Designing a minibinder against a Micrococcaceae antitoxin domain

The target is the antitoxin Xre/MbcA/ParS-like toxin-binding domain-containing protein from Micrococcaceae.

Target sequence: MSMISVGQAYRETSRMDIHTVARELNEALGPTLVAVLAGVRDRKLPGKWAKPDGVSPRHESERRLKTAHRVWRSLSQSTDAHIARSWFISLNPLLDETAPVEALNAGMDRAVLEAAAAYLADAHDI

Starting binder sequence: MKKMKFNKKQKKKLKKAKKKGMTKDEFDDFIDDLDYDQLMKLIKKGGKNYEEHVKFLLKVLDQ

All structures and binding outcomes here come from computational prediction, not from measurement.

The binder's Asp32 forms a salt bridge with target Arg85, its Leu34 backbone hydrogen-bonds to target Thr32, and its Lys44 pairs with target Glu102. Following Asp32→Leu, Leu34→Tyr and Lys44→Arg, how does the binder compare with the starting design, our first baseline? It is predicted to bind far worse. The Thr32 and Glu102 bonds survive, but leucine cannot pair with Arg85. That loss may contribute, though the substitutions are not tested separately here.

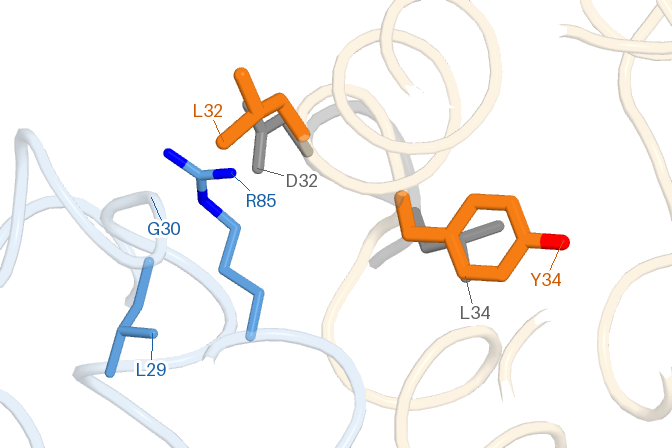
Asp32→Leu and Leu34→Tyr near target Leu29, Gly30 and Arg85, with old side chains gray, new ones orange and target residues blue. In every panel, a dashed line is a polar contact in that particular model; the text follows the consensus of the predictions, so the two can differ.

Asp28, in the binder's second helix, also pairs with target Arg85. Does Asp28→Arg tighten or loosen the modelled complex? Neither, so the baseline stays. The arginine still lies against Arg85 despite their like charges, and binder Asp32 loses its bridge too. Apparently these salt bridges are not indispensable in this design.

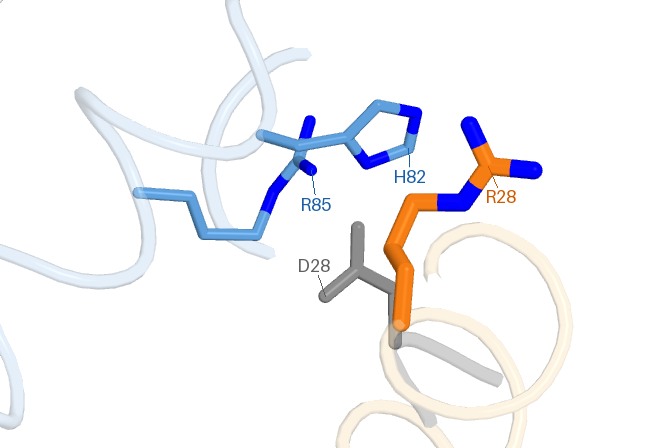
Asp28→Arg beside target His82 and Arg85.

Gly47, in a binder loop, hydrogen-bonds backbone to backbone with target Leu91. How would you rate Gly47→Ser? Neutral, the prediction suggests, and it is not kept. The bond persists, probably because it needs no particular side chain, and binder Lys48 now leans on Leu91.

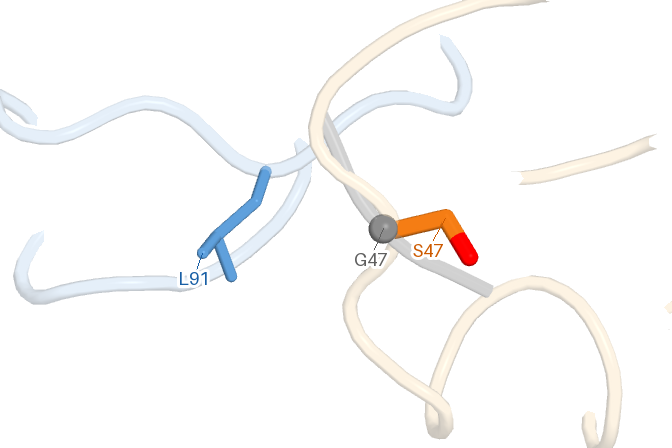
Gly47→Ser beside target Leu91.

Binder Asp25 hydrogen-bonds to target His82, while Met40, in the binder's third helix, rests on target Val36. What happens to affinity with Asp25→Ser and Met40→Arg? Predicted affinity rises, and both enter the baseline. Ser25 only grazes His82. Arg40 keeps the Val36 contact, forms a salt bridge with target Glu102 and hydrogen-bonds to target Asn105. Its long stem and charged tip seem suited to a hydrophobic patch beside an acid, although Ser25 may share the credit.

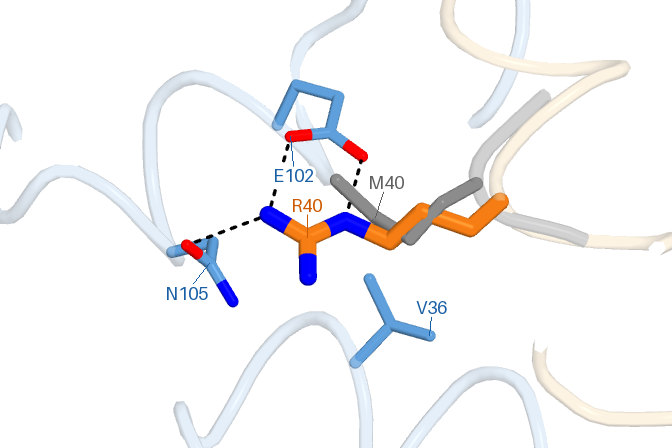
Met40→Arg among target Val36, Glu102 and Asn105.

His53, in the binder's fourth helix, touches target Ile89 and hydrogen-bonds to that residue's backbone and to target Ser90. Suppose His53→Leu were present: would the binder be poorer? No, it is predicted to be about as good, and the baseline keeps histidine. Leucine retains only the Ile89 packing, suggesting that hydrophobic contact can stand in for the hydrogen bonds.

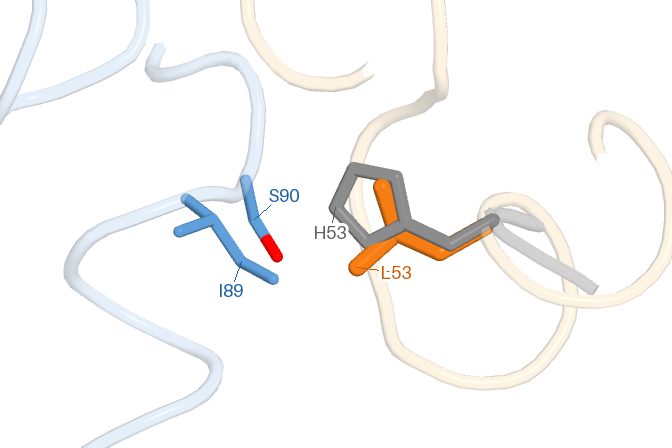
His53→Leu beside target Ile89 and Ser90.

Binder Asp28 now touches target His82 and Arg85, binder Asp35 skims target Thr32 and Arg43, and binder Arg40 engages target Val36, Glu102 and Asn105. If Asp28→Arg, Asp35→Gln and Arg40→Gln were made, would binding suffer? Yes, predicted binding suffers greatly. The binder cannot be placed reliably, so there are no new contacts to interpret. Since Asp28→Arg is tolerated alone in the starting design, suspicion falls on the other substitutions or the combination.

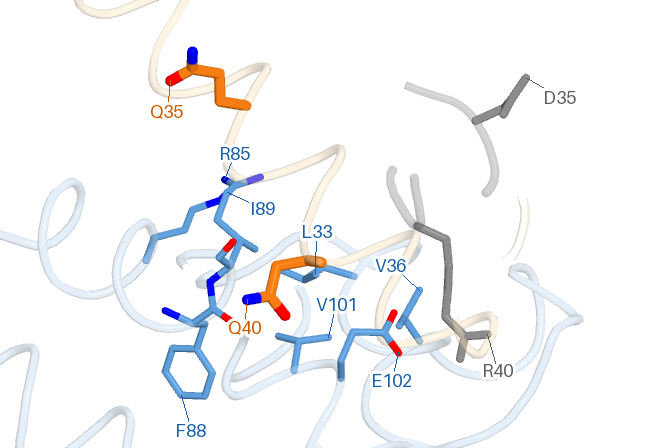
Arg40→Gln and Asp35→Gln, with the variant laid onto the earlier design's pose, and target residues including Val36, Arg85 and Glu102.

Binder Phe27 sits against target Ile89, binder Asp37 pairs with target Arg41, and binder Gly47 bonds to target Leu91. Following Phe27→Thr, Asp37→Ser and Gly47→Glu, how does the design compare with the baseline? It is expected to bind far worse. Glu47 preserves the backbone bond, but neither Thr27 nor Ser37 holds a lasting contact. Losing aromatic packing and a salt bridge together is a plausible cause.

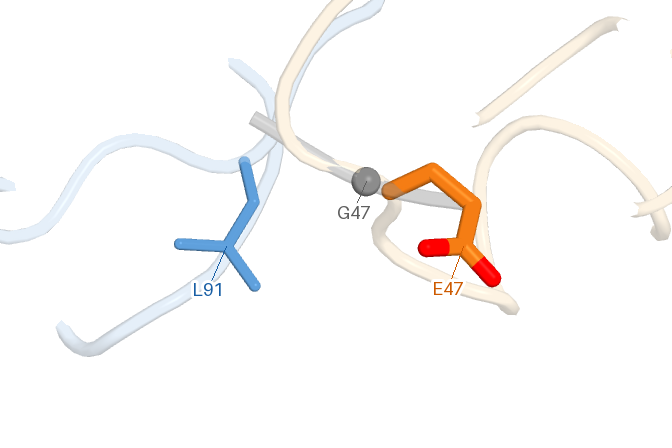
Gly47→Glu beside target Leu91.

Tyr50, in the binder's fourth helix, only brushes target Ser86. Does Tyr50→Arg tighten or loosen the complex? It tightens the modelled complex and joins the baseline. Arg50 also just brushes Ser86, while elsewhere binder Lys24 gains a salt bridge with target Asp80. The local contacts do not explain the gain.

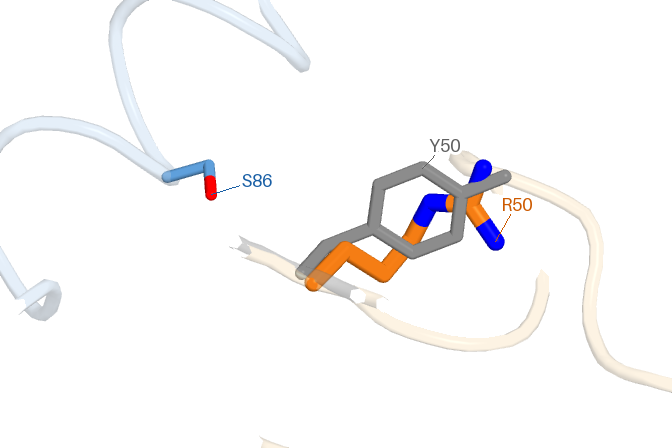
Tyr50→Arg near target Ser86.

Binder Asp28 bonds to target His82 and Arg85, and binder Arg40 spans target Val36 and Glu102. How would you rate Asp28→Glu with Arg40→Glu? Very harmful, by prediction. Glu28 still pairs with Arg85, but Glu40 abandons Val36 and Glu102 and scarcely reaches target Arg41. Reversing the charge next to Glu102 is the likelier problem.

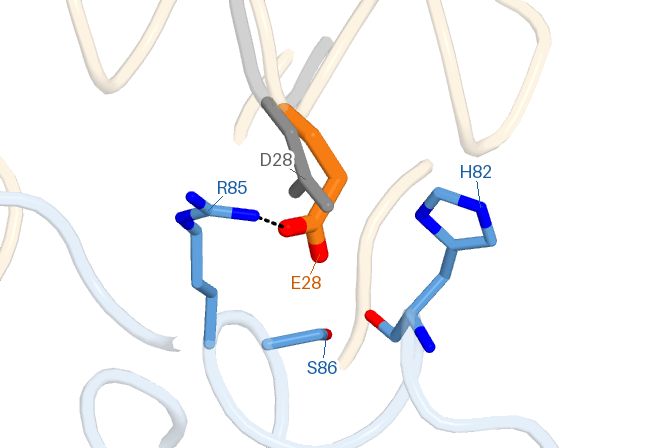
Asp28→Glu beside target His82, Arg85 and Ser86.

Binder Lys44 currently rests against target Glu102. What happens to affinity when Lys44→Arg is introduced? Computed affinity holds steady, and lysine stays. Arginine adds a salt bridge with Glu102, which may be worth little because binder Arg40 already pairs with that acid.

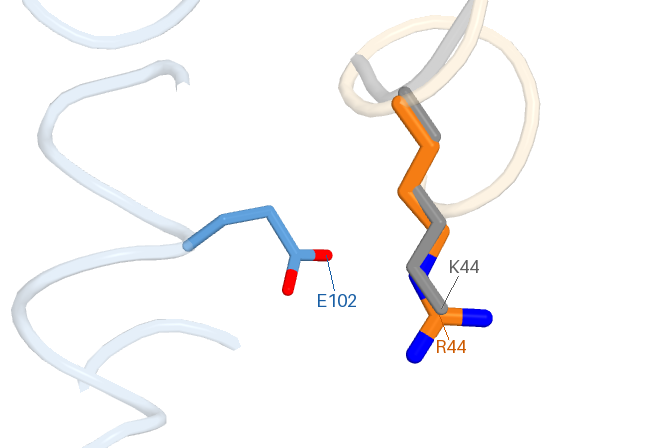
Lys44→Arg beside target Glu102.

Binder Lys24 pairs with target Asp80, binder Ile31 lightly touches target Arg85 and Ile89, and binder Tyr36 covers target Thr32, Ala35, Val36 and Arg41. Suppose Lys24→Met, Ile31→Gln and Tyr36→Trp were present: would the binder be poorer? Yes, far poorer in the prediction. Met24 lies on target His82 and Ile83 but forfeits the salt bridge, Gln31 brings a polar group near hydrophobic residues, and Trp36 keeps only Val36 and Arg41. Any of these could contribute.

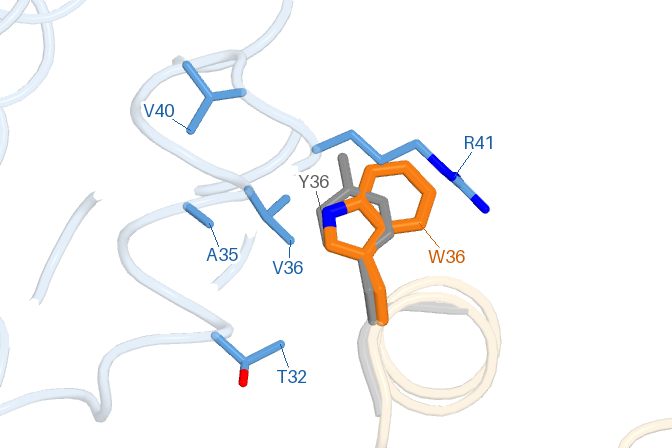
Tyr36→Trp among target Thr32, Ala35, Val36, Val40 and Arg41.

Binder Asp28 makes polar bonds to target His82 and Arg85, as binder His53 does to target Ile89 and Ser90. If Asp28→His and His53→Phe were made, would binding suffer? Yes, modelled binding weakens. His28 hydrogen-bonds to target Ser86 and the His82 backbone but lacks the salt bridge, and Phe53 meets Ile89 and Ser90 without hydrogen bonds. Both positions tolerate similar losses in earlier designs, so the fit of the rings may be at issue.

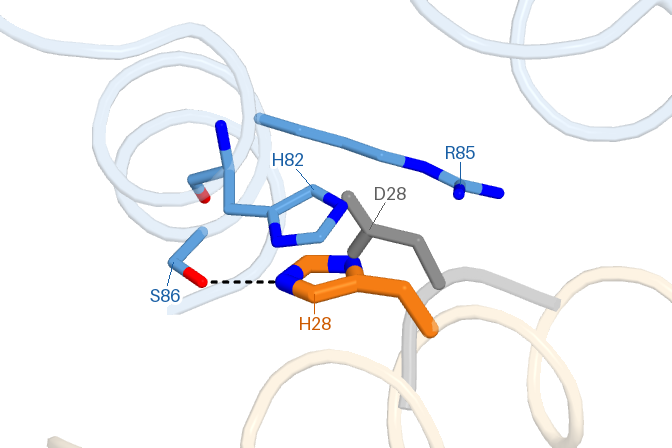
Asp28→His beside target His82, Arg85 and Ser86.

Binder Leu39 nestles against target Thr32 and Leu33, while the binder's loop residue Lys48 hovers near target Ser90, Leu91 and Glu97. Following Leu39→Met and Lys48→Glu, how does binding compare with the baseline? It is predicted to be worse. Met39 extends its packing to target Val36, and Glu48 touches Leu91 but sits close to the equally negative Glu97. Repulsion may outweigh the added packing.

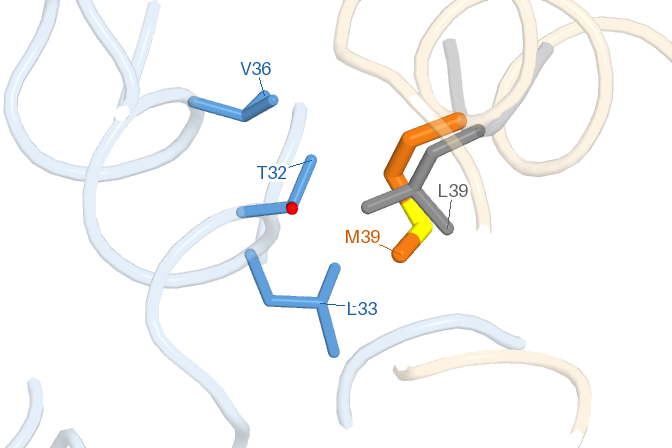
Leu39→Met among target Thr32, Leu33 and Val36.

Binder Asp32 pairs with target Arg85, and binder Leu34 now only skims target Thr32 and Arg43. Do Asp32→Leu and Leu34→Thr tighten or loosen the complex? They loosen the computed complex. Leu32 trades the salt bridge for faint contact with target Leu29 and Gly30, and Thr34 hardly reaches Thr32. Leucine may be a poor match for this charged neighborhood, but position 34 could matter too.

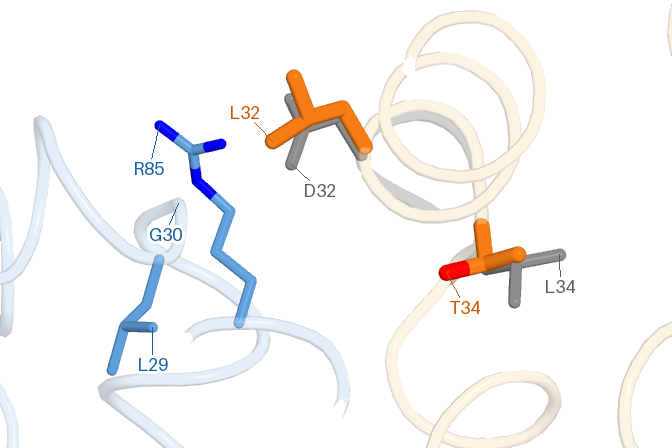
Asp32→Leu and Leu34→Thr near target Leu29, Gly30 and Arg85.

Binder Lys48 makes only glancing contact with target Ser90, Leu91 and Glu97. How would you rate Lys48→Arg? Most likely neutral, according to the prediction, so the baseline is unchanged. Arginine lies along Leu91 and pairs with Glu97. The cost of stripping water from those charges may cancel their attraction.

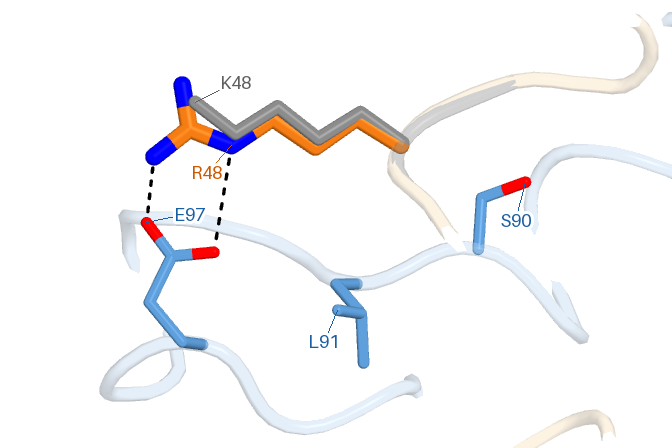
Lys48→Arg beside target Ser90, Leu91 and Glu97.

The binder's Asp32 and Asp37 pair with target Arg85 and Arg41 respectively, and its Leu34 grazes target Thr32 and Arg43. What happens to affinity with Asp32→Glu, Leu34→Tyr and Asp37→Leu? Predicted affinity falls sharply. The binder shifts, and its Glu32, Asp29 and Asp33 pair with target Arg43. Tyr34 and Leu37 find no stable partner, and binder Lys24 and Phe27 lose their hold on target Asp80, His82 and Ile89. The new salt bridges apparently cannot make up for the original arrangement.

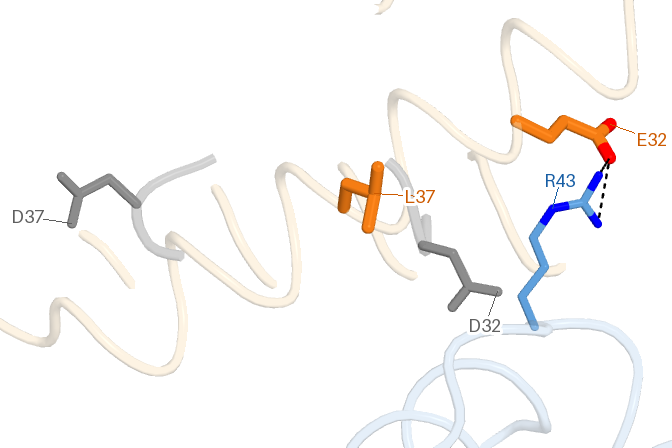
Asp32→Glu and Asp37→Leu with target Arg43, the old binder laid onto the new pose.

Binder Ile43 packs among target Ile89, Val101 and Glu102, binder Lys48 lies loosely near target Glu97, and binder His53 bonds to target Ile89 and Ser90. Suppose Ile43→Ala, Lys48→Arg and His53→Leu were present: would the binder be poorer? No, it is predicted to be better, and all three enter the baseline. Ala43 retains Ile89, Arg48 pairs with Glu97, and Leu53 rests on target Ser86 and Ile89. Binder Ile31 also settles onto Ile89, and binder Asp32 and Leu34 gain backbone hydrogen bonds. Since Arg48 and Leu53 are each neutral in earlier designs, the smaller alanine may let the binder seat better, or the substitutions may help only together.

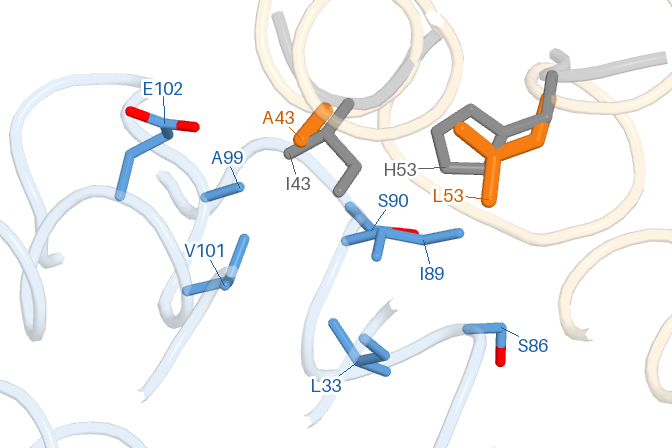
Ile43→Ala and His53→Leu among target residues including Ser86, Ile89, Val101 and Glu102.

The binder's Leu42 touches target Ile89, its Lys44 touches target Glu102, and its Arg48 pairs with target Glu97. If Leu42→Met, Lys44→Ala and Arg48→Gly were made, would binding suffer? Yes, it is expected to suffer badly. None of the new residues stays in contact with the target. Removing positive charges opposite the target's acids probably hurts, as may the lost Ile89 packing and a more flexible loop.

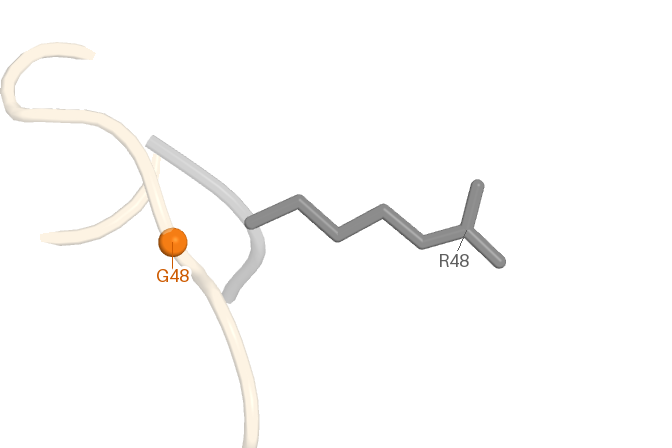
Arg48→Gly, with the old binder laid onto the new pose and no target residue near enough to draw.

Binder Ala43 sits on target Ile89, and binder Gly47 bonds to the backbone of target Leu91. Following Ala43→Trp and Gly47→Val, how does the design compare with the baseline? Its predicted binding is far worse, and no dependable arrangement of the complex emerges. Tryptophan may be too bulky where alanine and isoleucine fit, and branched valine may strain a loop that keeps its bond with serine or glutamate.

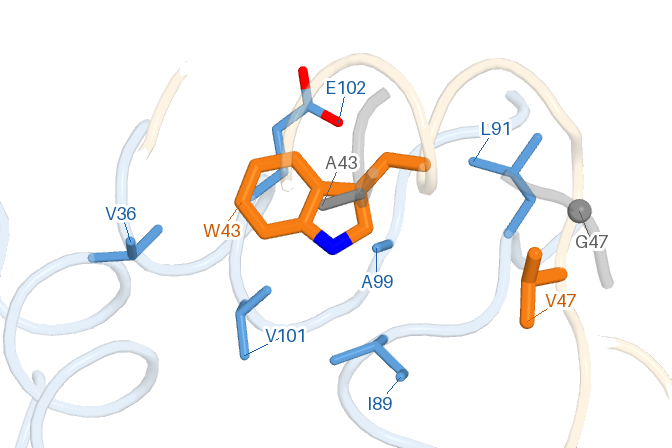
Ala43→Trp and Gly47→Val with target residues including Ile89, Leu91 and Val101.

The best design overall carries Asp25→Ser, Met40→Arg, Ile43→Ala, Lys48→Arg, Tyr50→Arg and His53→Leu. It is predicted to bind far better than the starting design, and its interface is modelled with confidence.

Final binder sequence: MKKMKFNKKQKKKLKKAKKKGMTKSEFDDFIDDLDYDQLRKLAKKGGRNREELVKFLLKVLDQ

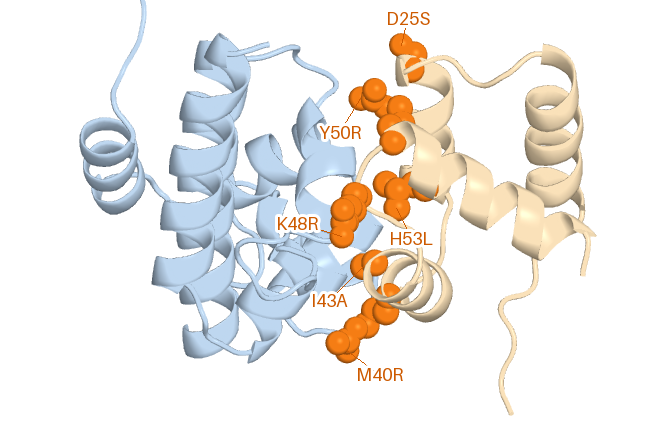
The whole final complex, with the target pale blue, the binder pale orange and the side chains that differ from the start as orange spheres.

The predictions favor a binder that covers the target's hydrophobic surface with side chains of suitable size. Binder Ile31, Leu42, a small Ala43 and Leu53 gather around target Ile89, with binder Phe27 nearby on target Ser86. Binder Tyr36 and Leu39 cover the patch around target Val36, and binder Gly47 supplies a backbone bond to target Leu91, as serine also can.

Around this core, they favor complementary charges. Long, positive side chains at binder positions 40, 44 and 48 face target Glu102 and Glu97, and binder Lys24 meets target Asp80. Aspartates at binder positions 28, 32 and 37 face target Arg85 and Arg41, although position 28 can tolerate arginine. Binder Arg50 helps for reasons its contacts leave open, while an extra salt bridge alone need not improve predicted binding.

The predictions argue against acids at binder positions 40 and 48, great bulk at 43, replacing Asp32 and Leu34 together, and giving up several established contacts at once. These warnings come from combined substitutions, so each is less certain for any one residue.